A serine at the start of a helix is the most distinctive residue of this site on the target, a carrier domain-containing protein from Bacillus. It lies in the Asp-Ser-Leu motif where carrier domains typically receive their phosphopantetheine arm. The starting design was a helical minibinder of 71 residues.

Target sequence: MLDTNNQFIEEKITQIVREVLETNDEINKQLELSELGMDSLASINLIVELEDAFDIVFNDNELLFENFSTIENIIKQIEKLQKNKINN

Starting design: SKEEIIKMIEILQKYYKELQIIKPMLKAALDYGKGMSEKERRYIRRLYERTETVLAFYKALIKELIEILNN

Predicted complex (target, then binder):
């Protein structure tokens, strides 16, 4: 279940990141997104887009820049929040 | 360590300063947004609210980290 969900989540997150960064490039999930031009406004756009796409709300303490610095970190955040929402 | 805390403060201050510039731009979009659809207005409002949330959180965190350095 987690492997299938992880693949689906990764593809969805990757597309959102491409849209926010306005790039068609393949993005390694461990690449620091700041190297592709991720700035503060792009980070806020990303947060809002992720909340809408996954029907979640990030808490204040989840808004640290480190949590969104790579696609891999974003996947971890989404999986954590969706697991809590679905299991209960 | 003090060096790690100083680095964290510098990073948070950089983002805080950037978001302080962005916030009034988003407010102006909400205030001058004639012809904007309800969907577009809701999206900009969400950006504004998230920017306010991050600003408040980073300000509080920076203050806490500075207090740690001084004690």
């Amino acid at each position: 279940m987690l492997d299938t969900n992880n693949q689906f989540i990764e593809e969805k997150i990757t597309q959102i990141v491409r849209e926010v960064l306005e790039t068609n490039d393949e993005i390694n999930k461990q690449l620091e997104l700041s190297e592709l031009g991720m700035d503060s406004l792009a980070s806020i756009n990303l947060i809002v887009e992720l909340e809408d796409a996954f029907d979640i709300v990030f808490n204040d303490n989840e808004l640290l820049f480190e949590n969104f610095s790579t696609i891999e970190n974003i996947i971890k955040q989404i999986e954590k929040l969706q697991k809590n929402k679905i299991n209960n | 360590s003090k060096e790690e805390i100083i680095k964290m403060i510098e990073i948070l201050q950089k983002y805080y300063k950037e978001l302080q510039i962005i916030k009034p731009m988003l407010k102006a979009a909400l205030d001058y947004g004639k012809g904007m659809s309800e969907k577009e207005r809701r999206y900009i409002r969400r950006l504004y609210e998230r920017t306010e949330t991050v600003l408040a959180f980073y300000k509080a965190l920076i203050k806490e980290l500075i207090e740690i350095l001084n004690n």

All structures and binding changes described here were computed, from a model's assessment of each variant's interface, and none was measured.

In the starting model, the binder's first helix lay against the target's Ser40, Leu41, Ile44 and Phe65. Its second helix covered the target's Ile44 and Val48, the acidic residues beyond them, and the loop around Leu63. Each candidate carried one mutation in the binder and was compared with the reference, the best design up to that point.

## Candidate 1: position 58

The first candidate had histidine in place of Tyr58, a second-helix residue that hydrogen-bonded to the backbone of the target's Leu63 and Phe65. Predicted binding was reduced. The histidine packed against the target's Leu64, as did the binder's Leu61, but the tyrosine's hydrogen bonds were gone, along with one from the binder's Arg50 to the target's Phe58 backbone. The shorter ring probably could not reach as far into this loop.

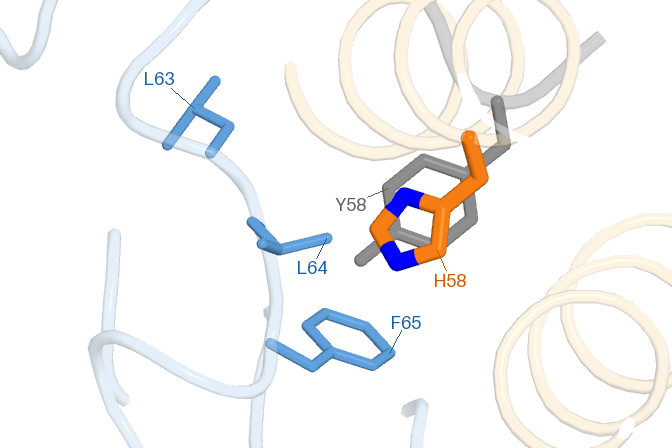
Histidine (orange) in place of Tyr58 (gray), with the target's Leu63, Leu64 and Phe65 in blue. Only one of the repeated predictions is pictured each time, with dashes for its possible hydrogen bonds; the discussion ignores those that don't recur across predictions.

## Candidate 2: position 61

Proline was put in place of the binder's Leu61, which only grazed the target's Leu64. Predicted binding was greatly reduced, and the model found no reliable pose. So marginal a contact hardly explained the loss. More likely, proline, which lacks a backbone amide hydrogen, distorted the second helix.

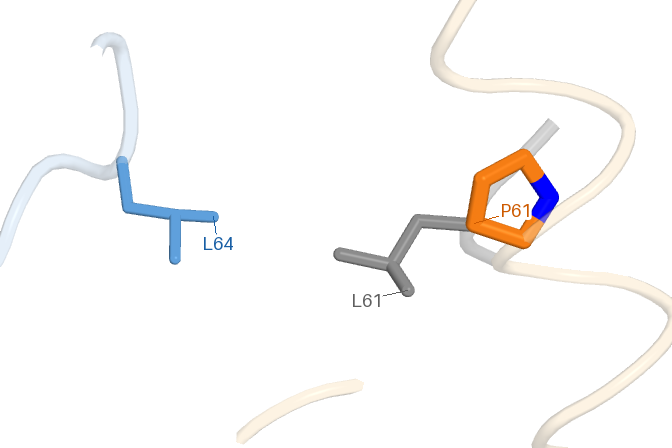
Proline in place of Leu61, with the target's Leu64.

## Candidate 3: position 18

On the first helix, Glu18 packed against the target's Ser40 and hydrogen-bonded to it. With lysine in place of Glu18, predicted binding was sharply reduced, and the complex could not be placed with confidence. The exposed start of a helix, where Ser40 sits, tends to favor negative charge, so reversing the charge may have been the problem.

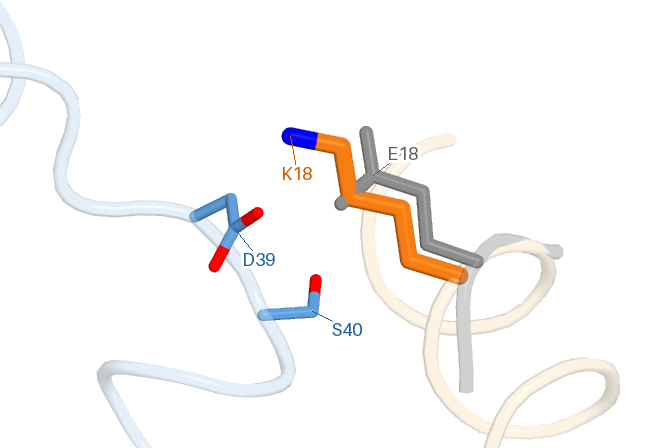
Lysine in place of Glu18, with the target's Asp39 and Ser40.

## Candidate 4: position 57

This candidate carried methionine in place of Phe57, whose ring rested on the target's Asp60, Asn61 and Leu64. Predicted binding was essentially unchanged. Methionine contacted Asp60, Leu63 and Leu64, while the binder's Tyr15 gained a hydrogen bond to the target's Met38 backbone and packing against Asp39 and Ser40. The aromatic ring appeared dispensable, although the mutation was not kept.

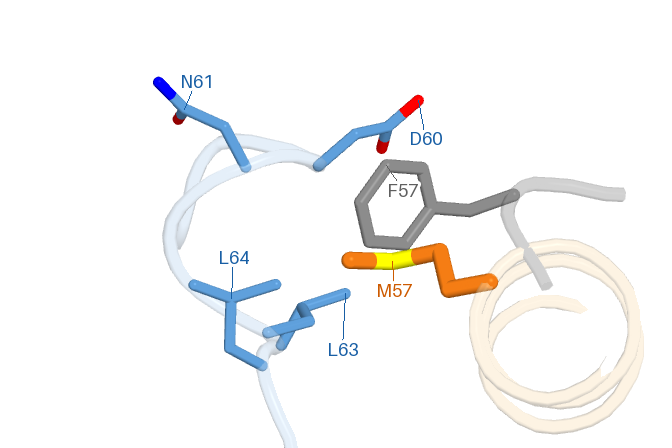
Methionine in place of Phe57, with the target's Asp60, Asn61, Leu63 and Leu64.

## Candidate 5: position 54

The binder's Val54 sat against the target's Ile44 and Leu63. Asparagine in place of Val54 left predicted binding much reduced, with no dependable arrangement of the chains. An amide buried between these hydrocarbon side chains would probably give up water without finding new hydrogen-bond partners.

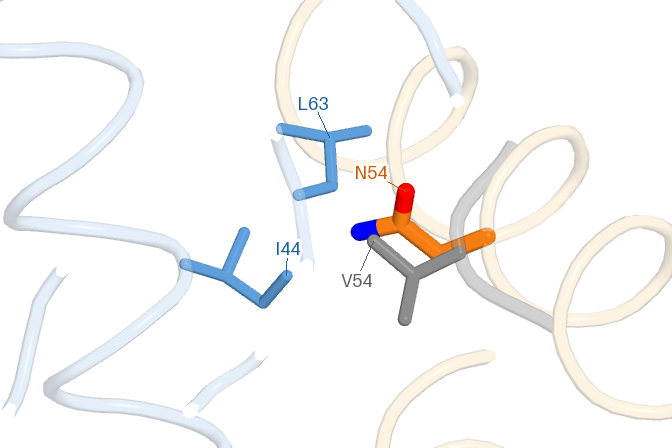
Asparagine in place of Val54, with the target's Ile44 and Leu63.

## Candidate 6: position 19

Tyrosine was tried in place of Leu19, which packed from the first helix onto the target's Ser40 and Ile44. A large reduction in predicted binding followed, and the pose became uncertain. The space against the target's helix was probably too tight for a rigid aromatic ring.

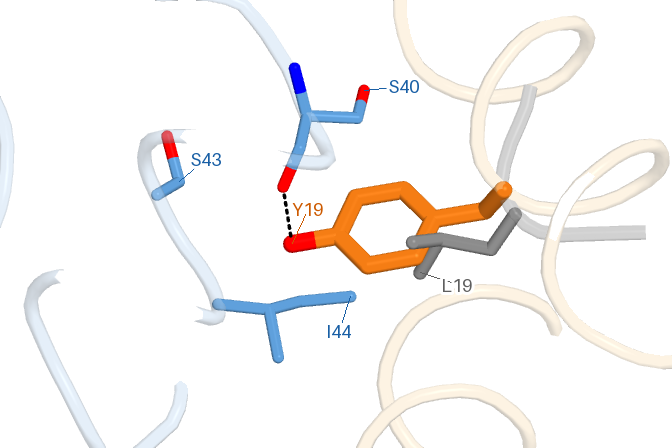
Tyrosine in place of Leu19, with the target's Ser40, Ser43 and Ile44.

## Candidate 7: position 46

Arg46, on the second helix, lay over the target's Val48 and formed salt bridges with Glu51 and Asp52. With histidine in place of Arg46, predicted binding was severely reduced and no trustworthy pose emerged. Histidine is shorter and mostly uncharged at neutral pH, so it presumably could not serve these acidic partners.

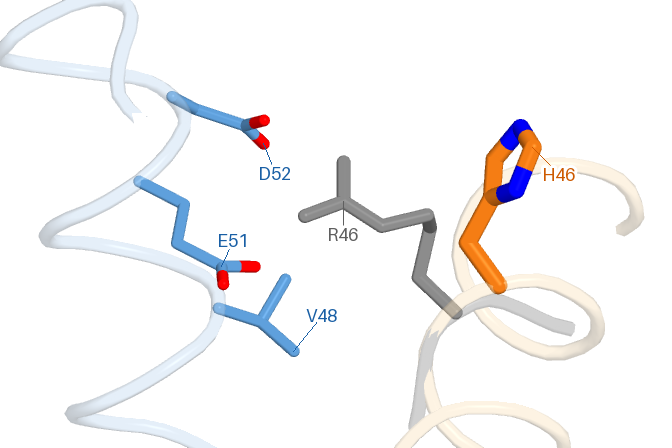
Histidine in place of Arg46, with the target's Val48, Glu51 and Asp52.

## Candidate 8: position 43

Asparagine was put in place of the binder's Tyr43, which packed on the target's Val48 and hydrogen-bonded to Asn45 and Glu49. The mutation reduced predicted binding. Asparagine merely brushed the target's Asp52, and the binder's Leu19 lost contact with Ile44. Polarity alone seemed insufficient, since tyrosine had offered both a broad packing face and the length to reach its partners.

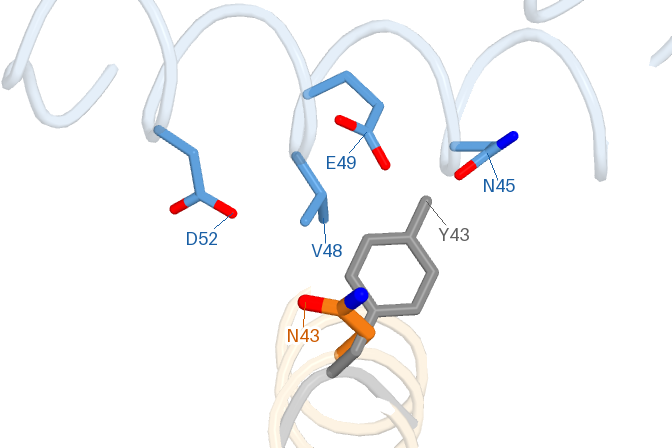
Asparagine in place of Tyr43, with the target's Asn45, Val48, Glu49 and Asp52.

## Candidate 9: position 46

The arginine that contacted the target's Val48, Glu51 and Asp52 was mutated again, with phenylalanine in place of Arg46. Predicted binding was greatly reduced, and the model settled on no credible complex. Phenylalanine could in principle cover Val48, but it has no charge. Together with the histidine result, this suggested a need for a long, positively charged side chain.

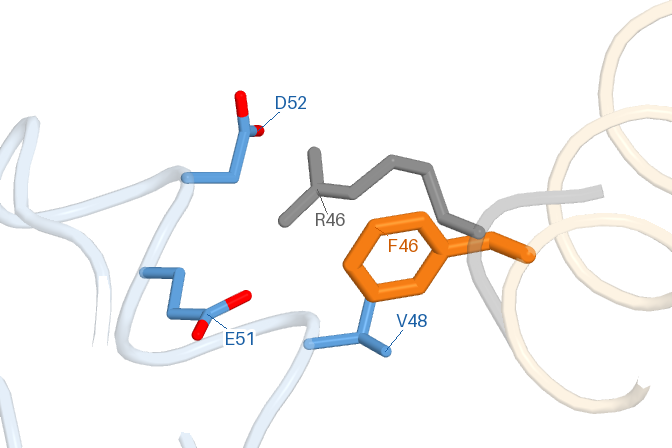
Phenylalanine in place of Arg46, with the target's Val48, Glu51 and Asp52.

## Candidate 10: position 19

Isoleucine in place of Leu19 altered the shape, but not the size, of the residue that met the target's Ser40 and Ile44. Predicted binding was reduced, though less than with tyrosine. Isoleucine kept only a faint contact with Ser40 and no longer packed on Ile44. Because it branches nearer the backbone, it probably failed to fill a space that suited leucine closely.

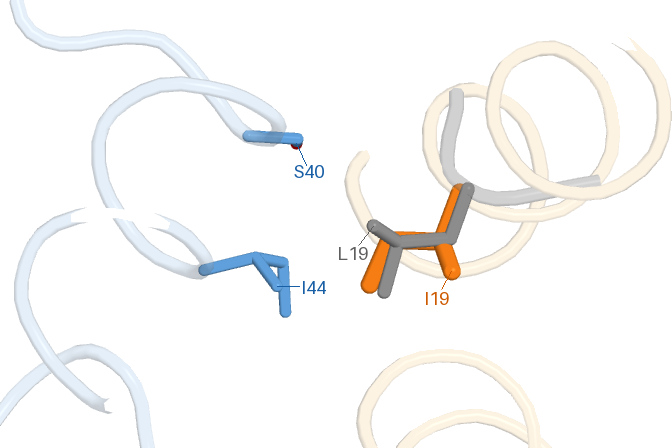
Isoleucine in place of Leu19, with the target's Ser40 and Ile44.

## Candidate 11: position 22

Ile22, on the first helix, packed against the target's Ser40 and Leu41. The candidate with leucine in place of Ile22 showed reduced predicted binding. Leucine retained Leu41 but lost Ser40. Elsewhere, the binder's Arg46 gained a hydrogen bond to the target's Val48 backbone and Tyr58 packed on the target's Phe65, without making up the difference. Side-chain shape again seemed to matter near the serine.

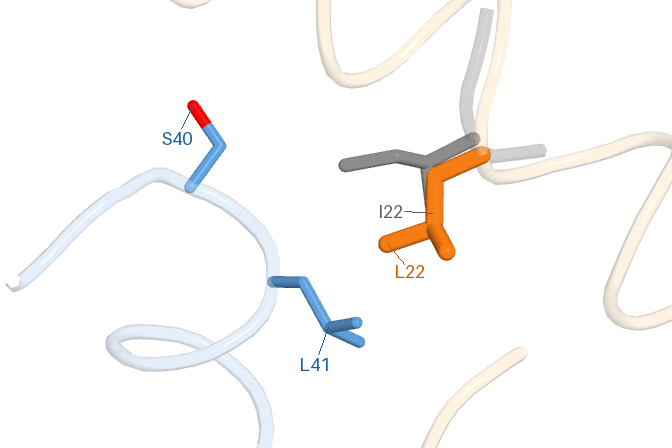
Leucine in place of Ile22, with the target's Ser40 and Leu41.

## Candidate 12: position 57

Alanine in place of Phe57 removed the ring that lay on the target's Asp60, Asn61 and Leu64. Predicted binding was improved, and this candidate became the reference. Alanine made only glancing contact with the target's Leu63, and the binder's Arg50 lost its hydrogen bond to the target's Phe58 backbone. Tyr15 gained the same contacts with Met38, Asp39 and Ser40 as in the methionine candidate, so these alone could not explain the gain. A small side chain may have let the binder settle more comfortably against the loop.

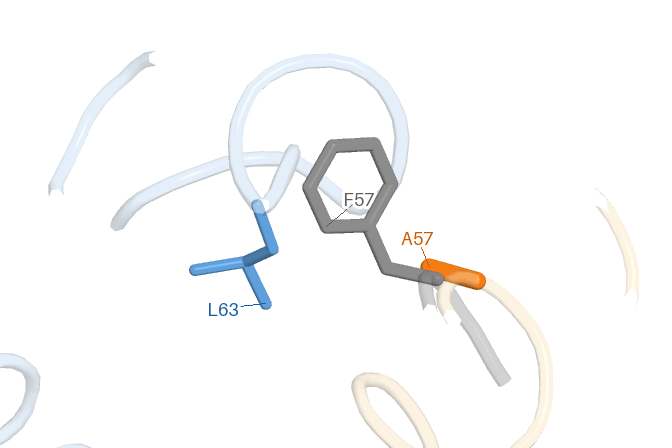
Alanine in place of Phe57, with the target's Leu63.

## Candidate 13: position 54

In the new reference, the binder's Val54 packed on the target's Ile44. Alanine in place of Val54 reduced predicted binding drastically and left the pose in doubt. Since both a polar and a smaller nonpolar residue had fared badly, the position appeared to need enough hydrocarbon bulk to cover Ile44.

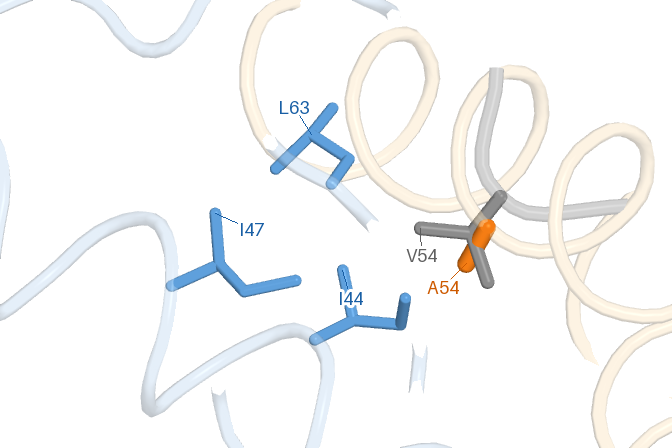
Alanine in place of Val54, with the target's Ile44, Ile47 and Leu63.

## Candidate 14: position 15

Aspartate was tried in place of Tyr15, which now hydrogen-bonded to the target's Met38 backbone and packed on Asp39, Ser40 and Phe65. Predicted binding was about the same, and the reference stood. Aspartate kept only the Phe65 contact. The binder's Leu19 and Val54 took over from Ile11 and Leu12 against Phe65, while Tyr58 gained the target's Leu64 and Arg50 lost its Ile47. This repacking may have offset the missing ring.

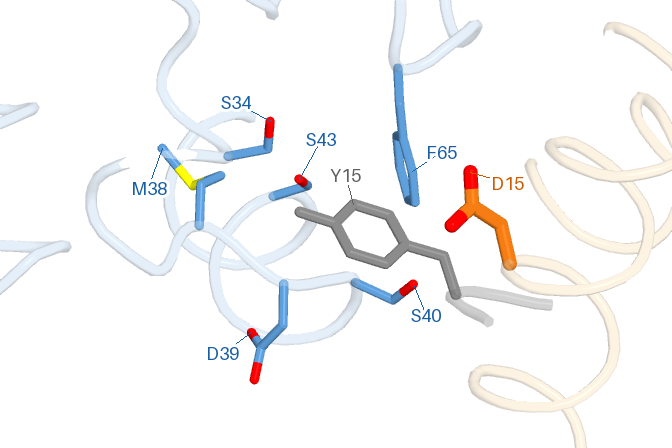
Aspartate in place of Tyr15, with the target's Ser34, Met38, Asp39, Ser40, Ser43 and Phe65.

## Candidate 15: position 51

The binder's Thr51, on the second helix, lay just within reach of the target's Ile44. With leucine in place of Thr51, predicted binding was heavily reduced, and no convincing pose remained. The light original contact did not account for this, but the larger residue may have crowded the binder's neighboring side chains around Ile44.

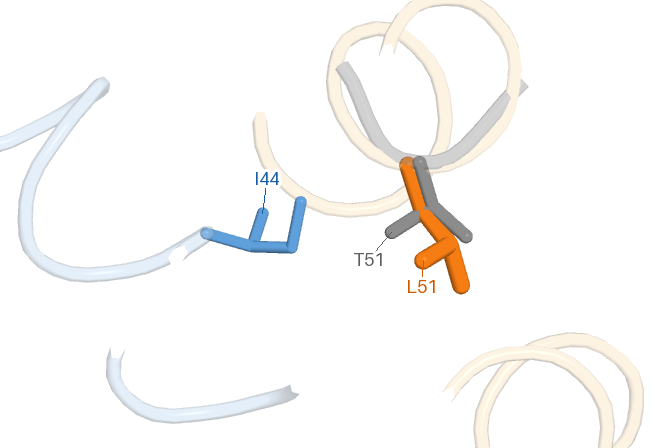
Leucine in place of Thr51, with the target's Ile44.

## Candidate 16: position 61

Threonine was put in place of the binder's Leu61, which in this reference only skimmed the target's Phe65. The result was improved predicted binding, and the candidate became the reference, carrying both Ala57 and Thr61. Threonine had no consistent contact with the target, so the contacts did not explain the gain. A smaller residue may have eased crowding while, unlike proline, preserving the helix's backbone hydrogen bonds.

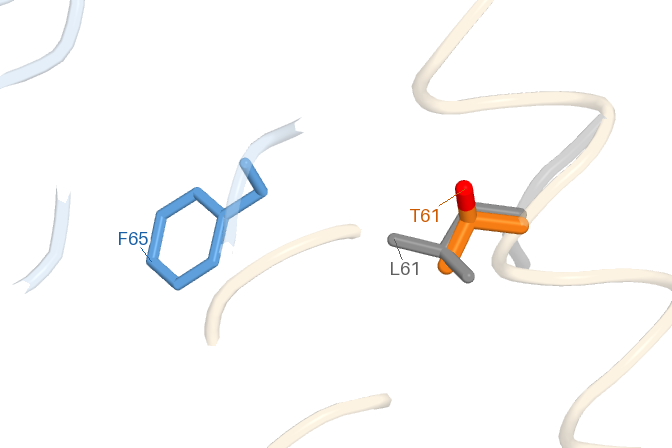
Threonine in place of Leu61, with the target's Phe65.

## Candidate 17: position 18

Aspartate in place of Glu18 shortened the side chain that hydrogen-bonded to and packed on the target's Ser40. Predicted binding was effectively unchanged, and glutamate was retained. Aspartate scarcely reached Ser40, while the binder's Lys7 gained a salt bridge to the target's Glu35. Set beside the lysine candidate, this suggested that charge mattered more at position 18 than the particular hydrogen bond.

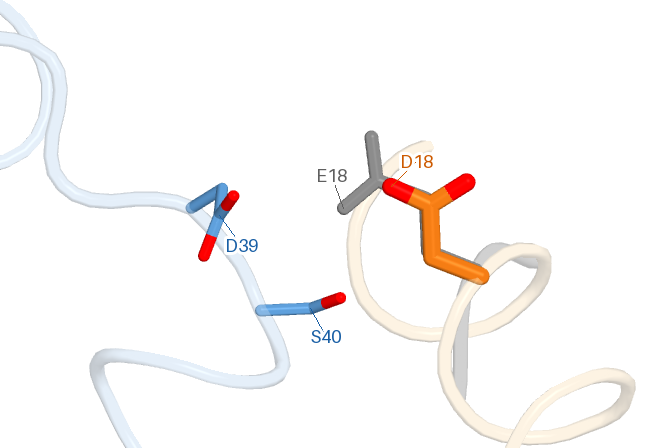
Aspartate in place of Glu18, with the target's Asp39 and Ser40.

## Candidate 18: position 8

Met8, early in the first helix, packed on the target's Phe65. Lysine in place of Met8 left predicted binding much as it was, and the mutation was not adopted. The lysine formed a salt bridge with the target's Glu66, apparently an even trade for the lost packing at the edge of the interface.

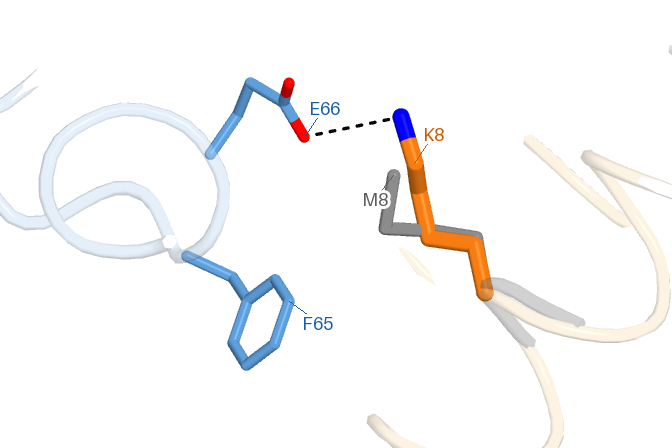
Lysine in place of Met8, with the target's Phe65 and Glu66.

## The final design and the site

The best design was candidate 16, with alanine in place of Phe57 and threonine in place of Leu61. Its predicted binding was greatly improved over the start, and its interface was modelled with confidence.

Final design: SKEEIIKMIEILQKYYKELQIIKPMLKAALDYGKGMSEKERRYIRRLYERTETVLAAYKATIKELIEILNN

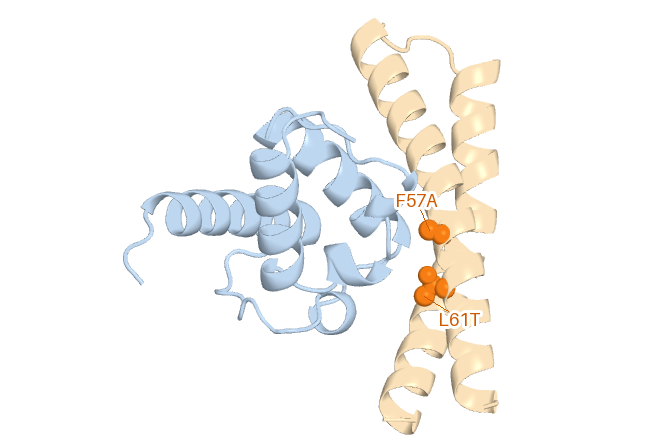
The final complex, with the target in pale blue, the binder in pale orange, and Ala57 and Thr61 as orange spheres.

The predictions favored a closely fitted hydrophobic center over the target's Ser40, Leu41 and Ile44, supplied by the binder's Leu19, Ile22 and Val54, alongside the unmutated Leu47. Toward the acidic end of that target helix, they favored a long positive side chain, Arg46, against Glu51 and Asp52, and a long polar aromatic one, Tyr43, reaching Asn45 and Glu49 across Val48. An acidic residue at binder position 18 suited the target's Ser40. Around the target's Phe65, tyrosine was preferred to histidine at binder position 58, where it finally contributed packing, whereas positions 8 and 15 tolerated charged replacements.

Along the target's loop from Asp60 to Phe65, the predictions favored small side chains at binder positions 57 and 61, even at the cost of direct contact. They disfavored proline in the second helix, lysine at position 18, loss of the charge at 46, extra bulk at 19 or 51, and a smaller or polar residue at 54. Near Ser40, even exchanging leucine and isoleucine reduced predicted binding.